# Variants of a minibinder against a PadR-family regulator

The starting design was an 80-residue minibinder that set two helices and their connecting loop against a PadR-family transcriptional regulator from Eubacteriales. All structures and effects reported here come from a structural model and, though plausible, have not been checked by experiment.

Target sequence: MPKQALESLTESMFYLLMALTQGERCGTEITAFAAEITAGRVKIGPATLYTLLGKFEKEGLIAETSVLGCKRYYQITPAGRAAYTAECTRLQLCLQNAAAAAQGAFAPAALPGKELDAHDQSTLHPPLAAHPLPTV

Starting design: SNLEREEKKLRELFKEIFRANDPDFIDERMLEWIFDFEWFEVQEKIEDPEERKRIKKEFRKIFERVYKEEKRKAKEARAQ

In silico complex, binder last:
Amino acid sequence: MPKQALESLTESMFYLLMALTQGERCGTEITAFAAEITAGRVKIGPATLYTLLGKFEKEGLIAETSVLGCKRYYQITPAGRAAYTAECTRLQLCLQNAAAAAQGAFAPAALPGKELDAHDQSTLHPPLAAHPLPTV
Amino acid sequence: SNLEREEKKLRELFKEIFRANDPDFIDERMLEWIFDFEWFEVQEKIEDPEERKRIKKEFRKIFERVYKEEKRKAKEARAQ
């Protein structure tokens, strides 16, 4: 069974919601947006598109707004915006943690076979403080 | 006209959907939406309105047949 929606988003889920944060789009425009903003890296196939639109509508993350000819248009809902914003926050924290690791946070101890003086062990690499969140 | 390429594309589409989802995931509203979307892509390649009408009828027959076939296969696979 797949995980519950909202634990984390796949890239297709993320870019689908991102496409709708800027206004209503039909499915073709969603796939075009994802491909354009990622320079072709994210290509939402038709089966994935139908699956995600169906699931997100049933979960209340998006809503159909109109049908023009053969195209169905969708908008993001407040719940959908919350899911998108939560994923943005999660990704920011991932990048902060990667930066801390690159600076040596929680690095493993020296190889066994040397006895360490007790007062030398504890203070060399304190964990980095979290960055303040931006205010907007 | 001959819609063999379109039939192959539809078959791969439904196989992929049923691999990722329960066979009853597609309700009637969603099925019509999938038809409208897939037809829109085909019709853009056809300039003559009378040819569009003729091919739309043929395309719908293929679409419904492929959907029923792939749904039945998916139900049988899950029953095993």

The binder's first helix lay against target P46, A47 and Y50, and its loop crossed target T51, G54 and K55. Its second helix also met Y50 and reached target E57, E64, C70, K71 and R72. Each variant was compared with the best design up to that point, called the working design.

## 1. D to E at position 36

Changing D to E at position 36, in the second helix, was predicted to impair binding. D36 had touched target C70 and formed a salt bridge with R72. The variant could not be placed reliably despite keeping the charge, suggesting that side-chain length mattered.

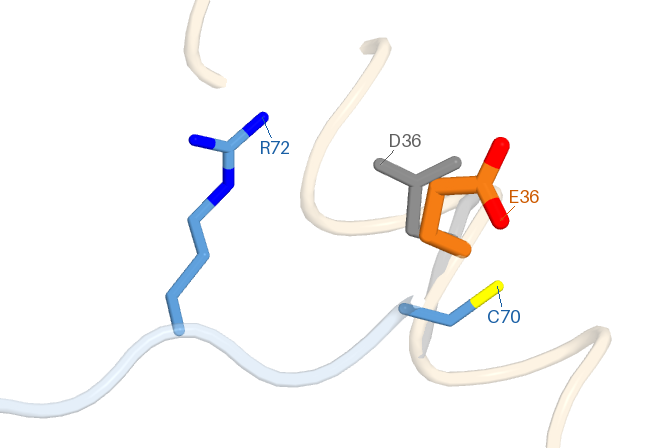
D (old, gray) to E (new, orange) at position 36, overlaid on the earlier pose, with target C70 and R72 in blue. Each close-up shows one of several predicted models, with close polar atoms joined by dashes; a bond that most other predictions lack is treated as absent in the text.

## 2. I to L at position 17

The modelled interface improved with I to L at position 17, in the first helix. Both isomers rested against target A47 and Y50, so the contacts did not explain the gain, though leucine's greater helix propensity may have contributed. This variant became the working design.

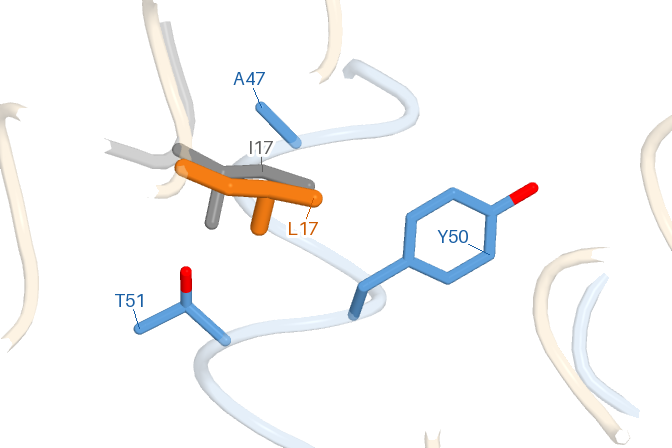
I to L at position 17, beside target A47, Y50 and T51.

## 3. F to S at position 25

The loop mutation F to S at position 25 was strongly disfavored by the calculation. F25 had lain against target G54, K55 and K58, with a backbone hydrogen bond to K58. No dependable pose emerged with serine, which was probably too small and polar to cover that surface.

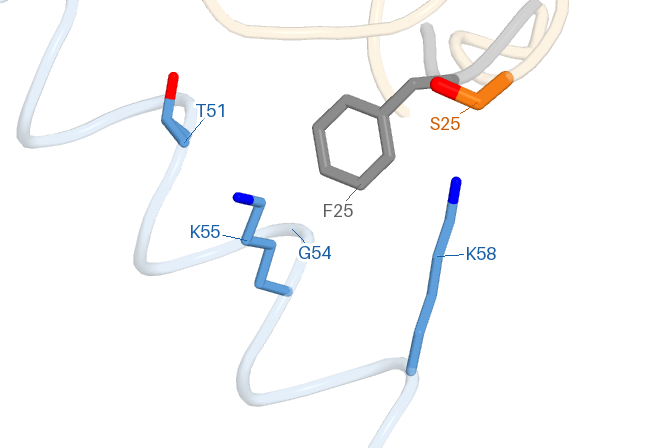
F to S at position 25, overlaid on the earlier pose, with target G54, K55 and K58.

## 4. L to F at position 13

With L to F at position 13, the design was far less likely to bind, by the model. In the first helix, L13 had fitted against target P46, A47 and Y50. The variant's placement was uncertain, perhaps because the rigid ring crowded this patch.

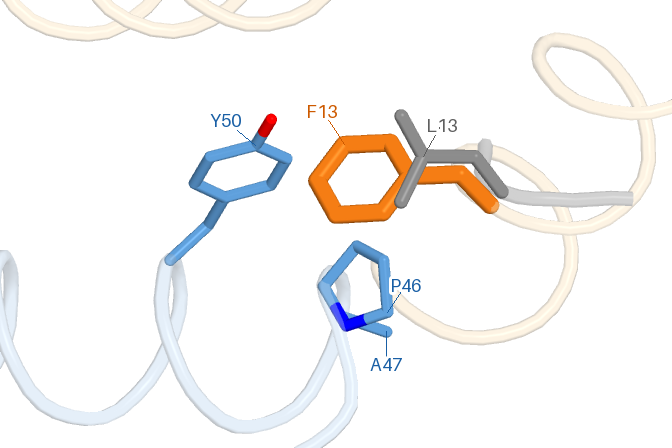
L to F at position 13, overlaid on the earlier pose, with target P46, A47 and Y50.

## 5. D to F at position 36

Mutating D to F at position 36 was computed to be highly unfavorable. The uncharged ring could not replace the salt bridge to target R72, and no convincing complex formed. Together with the glutamate result, this suggested a preference for a short acidic side chain.

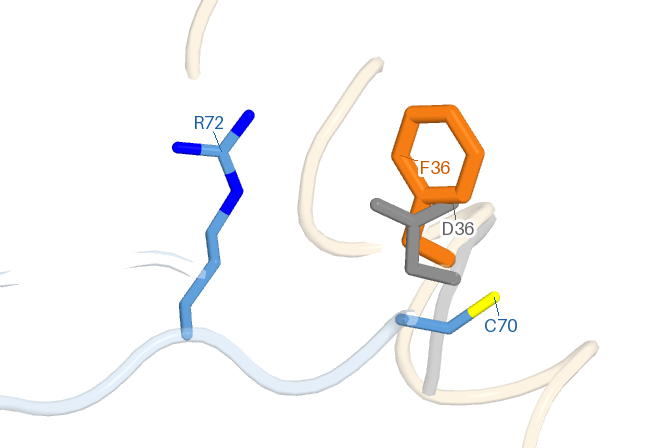
D to F at position 36, near target C70 and R72.

## 6. F to H at position 25

The modelled interface deteriorated sharply with F to H at position 25. The binder had no well-defined pose once the phenyl ring against target G54, K55 and K58 was replaced. Histidine is aromatic but smaller and more polar, so a ring alone seemed insufficient.

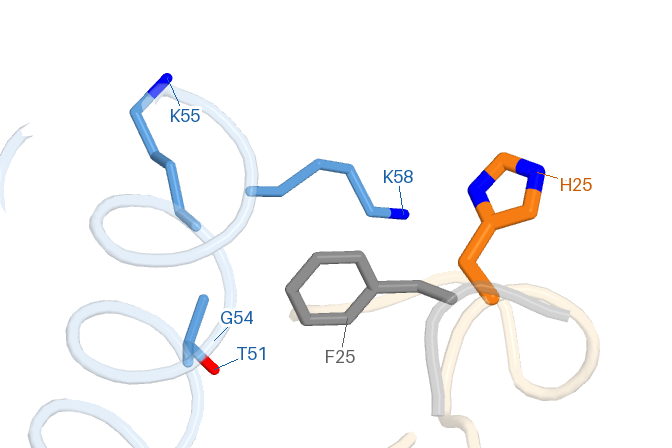
F to H at position 25, with target T51, G54, K55 and K58.

## 7. I to V at position 34

Shortening I to V at position 34, in the second helix, was predicted to impair binding severely. I34 had pressed against target Y50, whereas the variant could not be positioned with confidence. Valine is only one carbon smaller, which pointed to a close fit against the tyrosine.

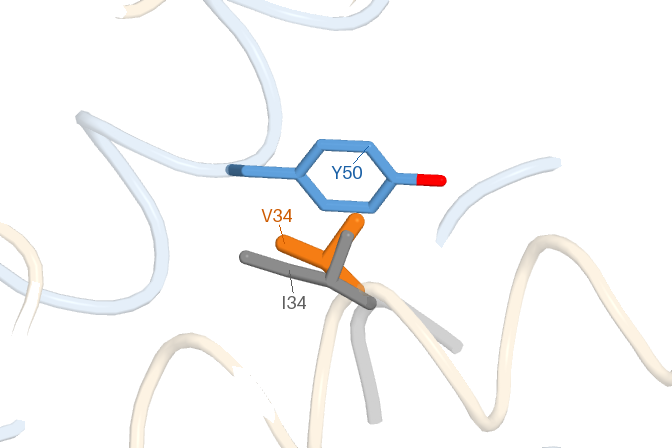
I to V at position 34, next to target Y50.

## 8. A to L at position 20

The calculation favored A to L at position 20, in the first helix. Alanine had made no consistent contact, but leucine reached target A47, plausibly extending the hydrophobic patch. Binder E38 also gained packing against target Y50. The mutation was carried forward alongside L17.

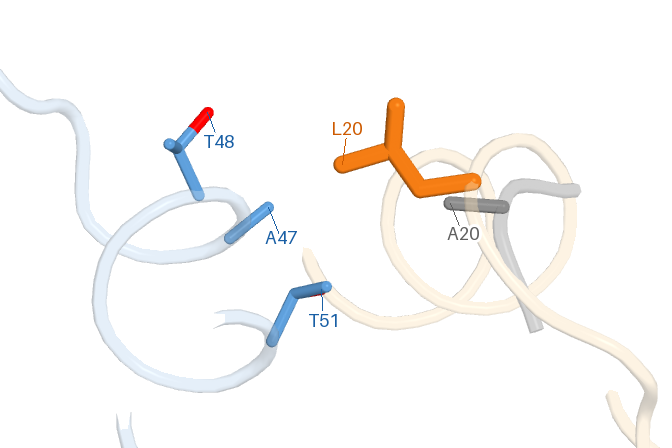
A to L at position 20, with target A47, T48 and T51.

## 9. F to M at position 25

Changing F to M at position 25 made binding much less likely, by the model. The fit against target G54, K55 and K58 gave way to an uncertain pose. A flexible hydrophobic chain apparently could not stand in for a flat, nonpolar ring.

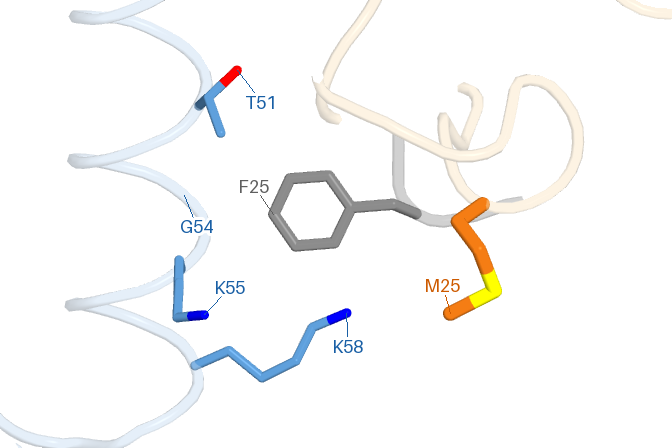
F to M at position 25, near target G54, K55 and K58.

## 10. F to E at position 37

The second-helix mutation F to E at position 37 was computed to be about neutral. F37 had contacted target Y50, L53 and R72, whereas glutamate kept Y50 and formed a salt bridge with K71. Binder M30 shifted from target G54 to Y50, and binder D27 lost its salt bridge to target K58. Gains and losses may have cancelled, and F37 was retained.

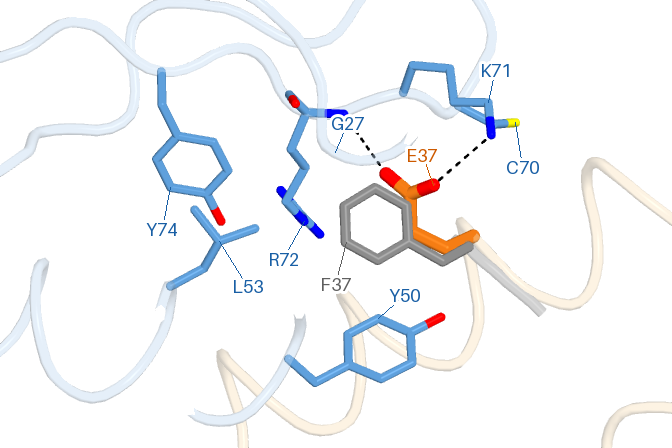
F to E at position 37, with target Y50, L53, K71 and R72.

## 11. W to M at position 33

Mutating W to M at position 33, in the second helix, was predicted to improve binding greatly. Methionine kept tryptophan's contacts with target Y50, L53 and R72, while both it and binder F25 lost touch with G54. These losses did not explain the gain, although a slimmer, flexible chain may have fitted with less strain. M33 joined the working design.

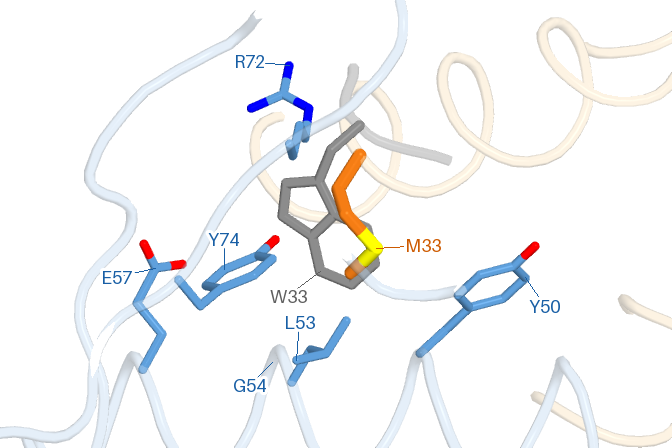
W to M at position 33, among target Y50, L53, G54 and R72.

## 12. R to H at position 29

Predicted binding was essentially unchanged by R to H at position 29, in the second helix. Salt bridges to target E57 and E64 were replaced by a hydrogen bond to E57, suggesting that the charge pairing was dispensable. The working design kept R29.

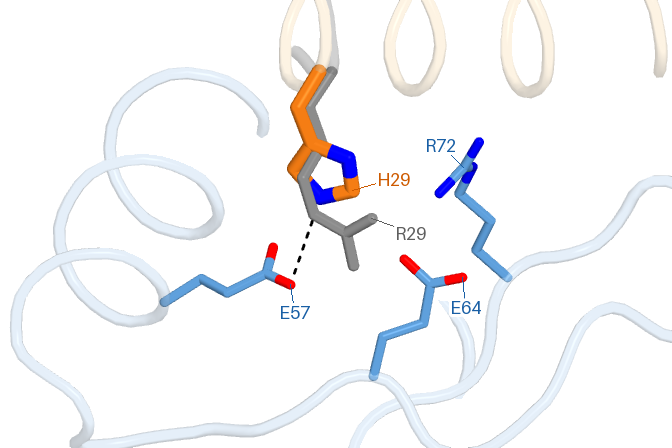
R to H at position 29, with target E57, E64 and R72.

## 13. L to M at position 17

The calculation was largely indifferent to L to M at position 17. Leucine by now touched only target A47, and methionine added Y50, while packing against target T51 passed from binder N21 to F25. The site appeared to accept either aliphatic chain, and L17 stayed.

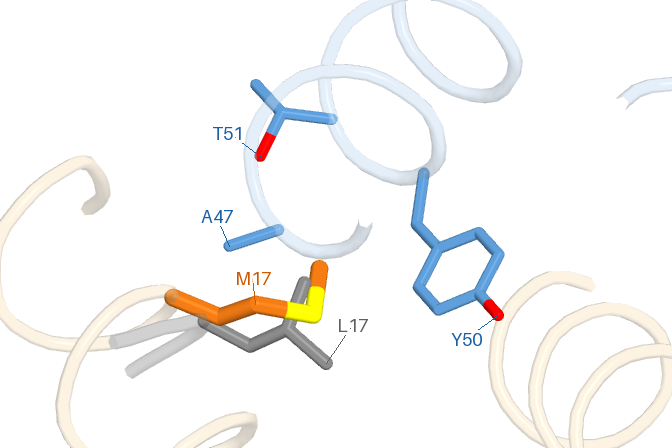
L to M at position 17, beside target A47, Y50 and T51.

## 14. E to P at position 38

Changing E to P at position 38 was computed to be very unfavorable. Glutamate had both hydrogen-bonded to target Y50 and leaned against it, but proline only grazed it. Binder R29 also came near the like-charged target R72. Besides removing the hydrogen bond, proline probably distorted the second helix.

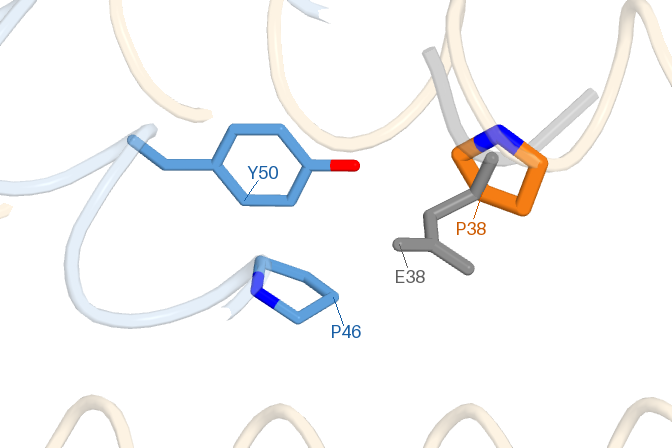
E to P at position 38, with target P46 and Y50.

## 15. L to W at position 17

With L to W at position 17, the modelled interface deteriorated markedly. Tryptophan met target Y50 and T51 instead of A47. Binder N21 lost its packing against T51, and binder F25 lost its K55 contact and backbone hydrogen bond to K58, so the bulky ring may have displaced the loop.

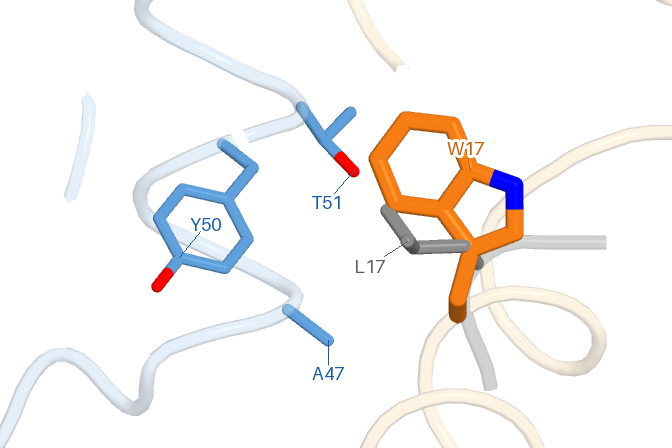
L to W at position 17, near target A47, Y50 and T51.

## 16. I to Y at position 34

The calculation heavily disfavored I to Y at position 34. Tyrosine kept the contact with target Y50 and added a hydrogen bond to its backbone. However, binder M33 moved from target Y50 to Y74, and binder R29 approached target R72. Disturbed packing and charge repulsion may have outweighed the new bond.

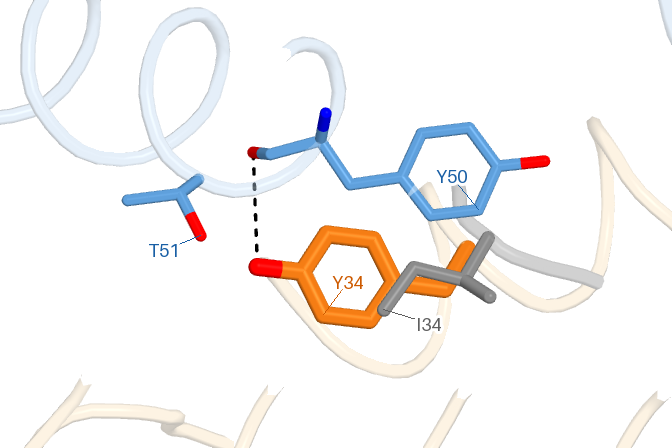
I to Y at position 34, with target Y50 and T51.

## 17. I to K at position 34

Mutating I to K at position 34 left the design far less likely to bind, by the model. Isoleucine had sat against target Y50, but lysine yielded no trustworthy arrangement. Along with valine and tyrosine, this implied a need for a nonpolar side chain of closely matched size.

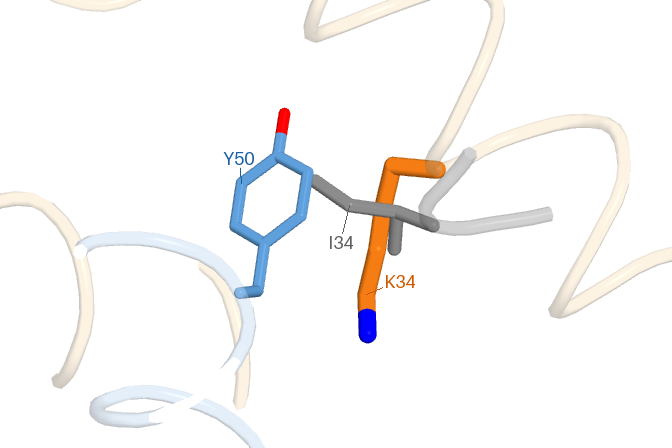
I to K at position 34, next to target Y50.

## 18. F to M at position 37

The mutation F to M at position 37 was predicted to have little effect on binding. Methionine preserved the contacts with target Y50 and L53 but not G27. As with glutamate, the ring seemed unnecessary here, and the mutation was not adopted.

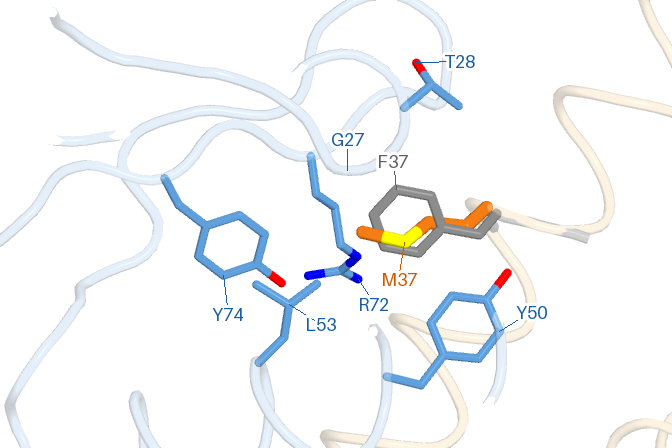
F to M at position 37, with target G27, Y50 and L53.

## Final design and target preferences

The best design overall was variant 11, combining I to L at position 17, A to L at position 20 and W to M at position 33. It was computed to be far more favorable than the start, with a confidently predicted interface.

Final design: SNLEREEKKLRELFKELFRLNDPDFIDERMLEMIFDFEWFEVQEKIEDPEERKRIKKEFRKIFERVYKEEKRKAKEARAQ

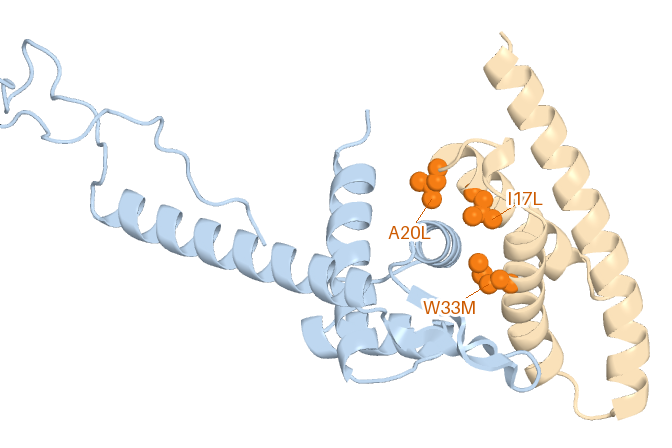
The whole final complex, with the target pale blue, the binder pale orange and side chains that differ from the start as orange spheres.

The predictions favored a close, mostly aliphatic fit around target A47 and Y50. On the binder, this meant leucine at positions 13 and 20, leucine or methionine at 17, methionine at 33 and isoleucine at 34, with E38 hydrogen-bonding to Y50. Around that core, they favored phenylalanine at position 25 against target K55 and K58, and the short acid D36 paired with target R72. Binder positions 29 and 37 were more tolerant, accepting histidine at the former and glutamate or methionine at the latter.

The calculation disfavored the aromatic residues tried at positions 13, 17, 33, 34 and 36, and proline at 38. It also disfavored a smaller or charged residue at 34, a longer acid at 36, and serine, histidine or methionine in place of F25.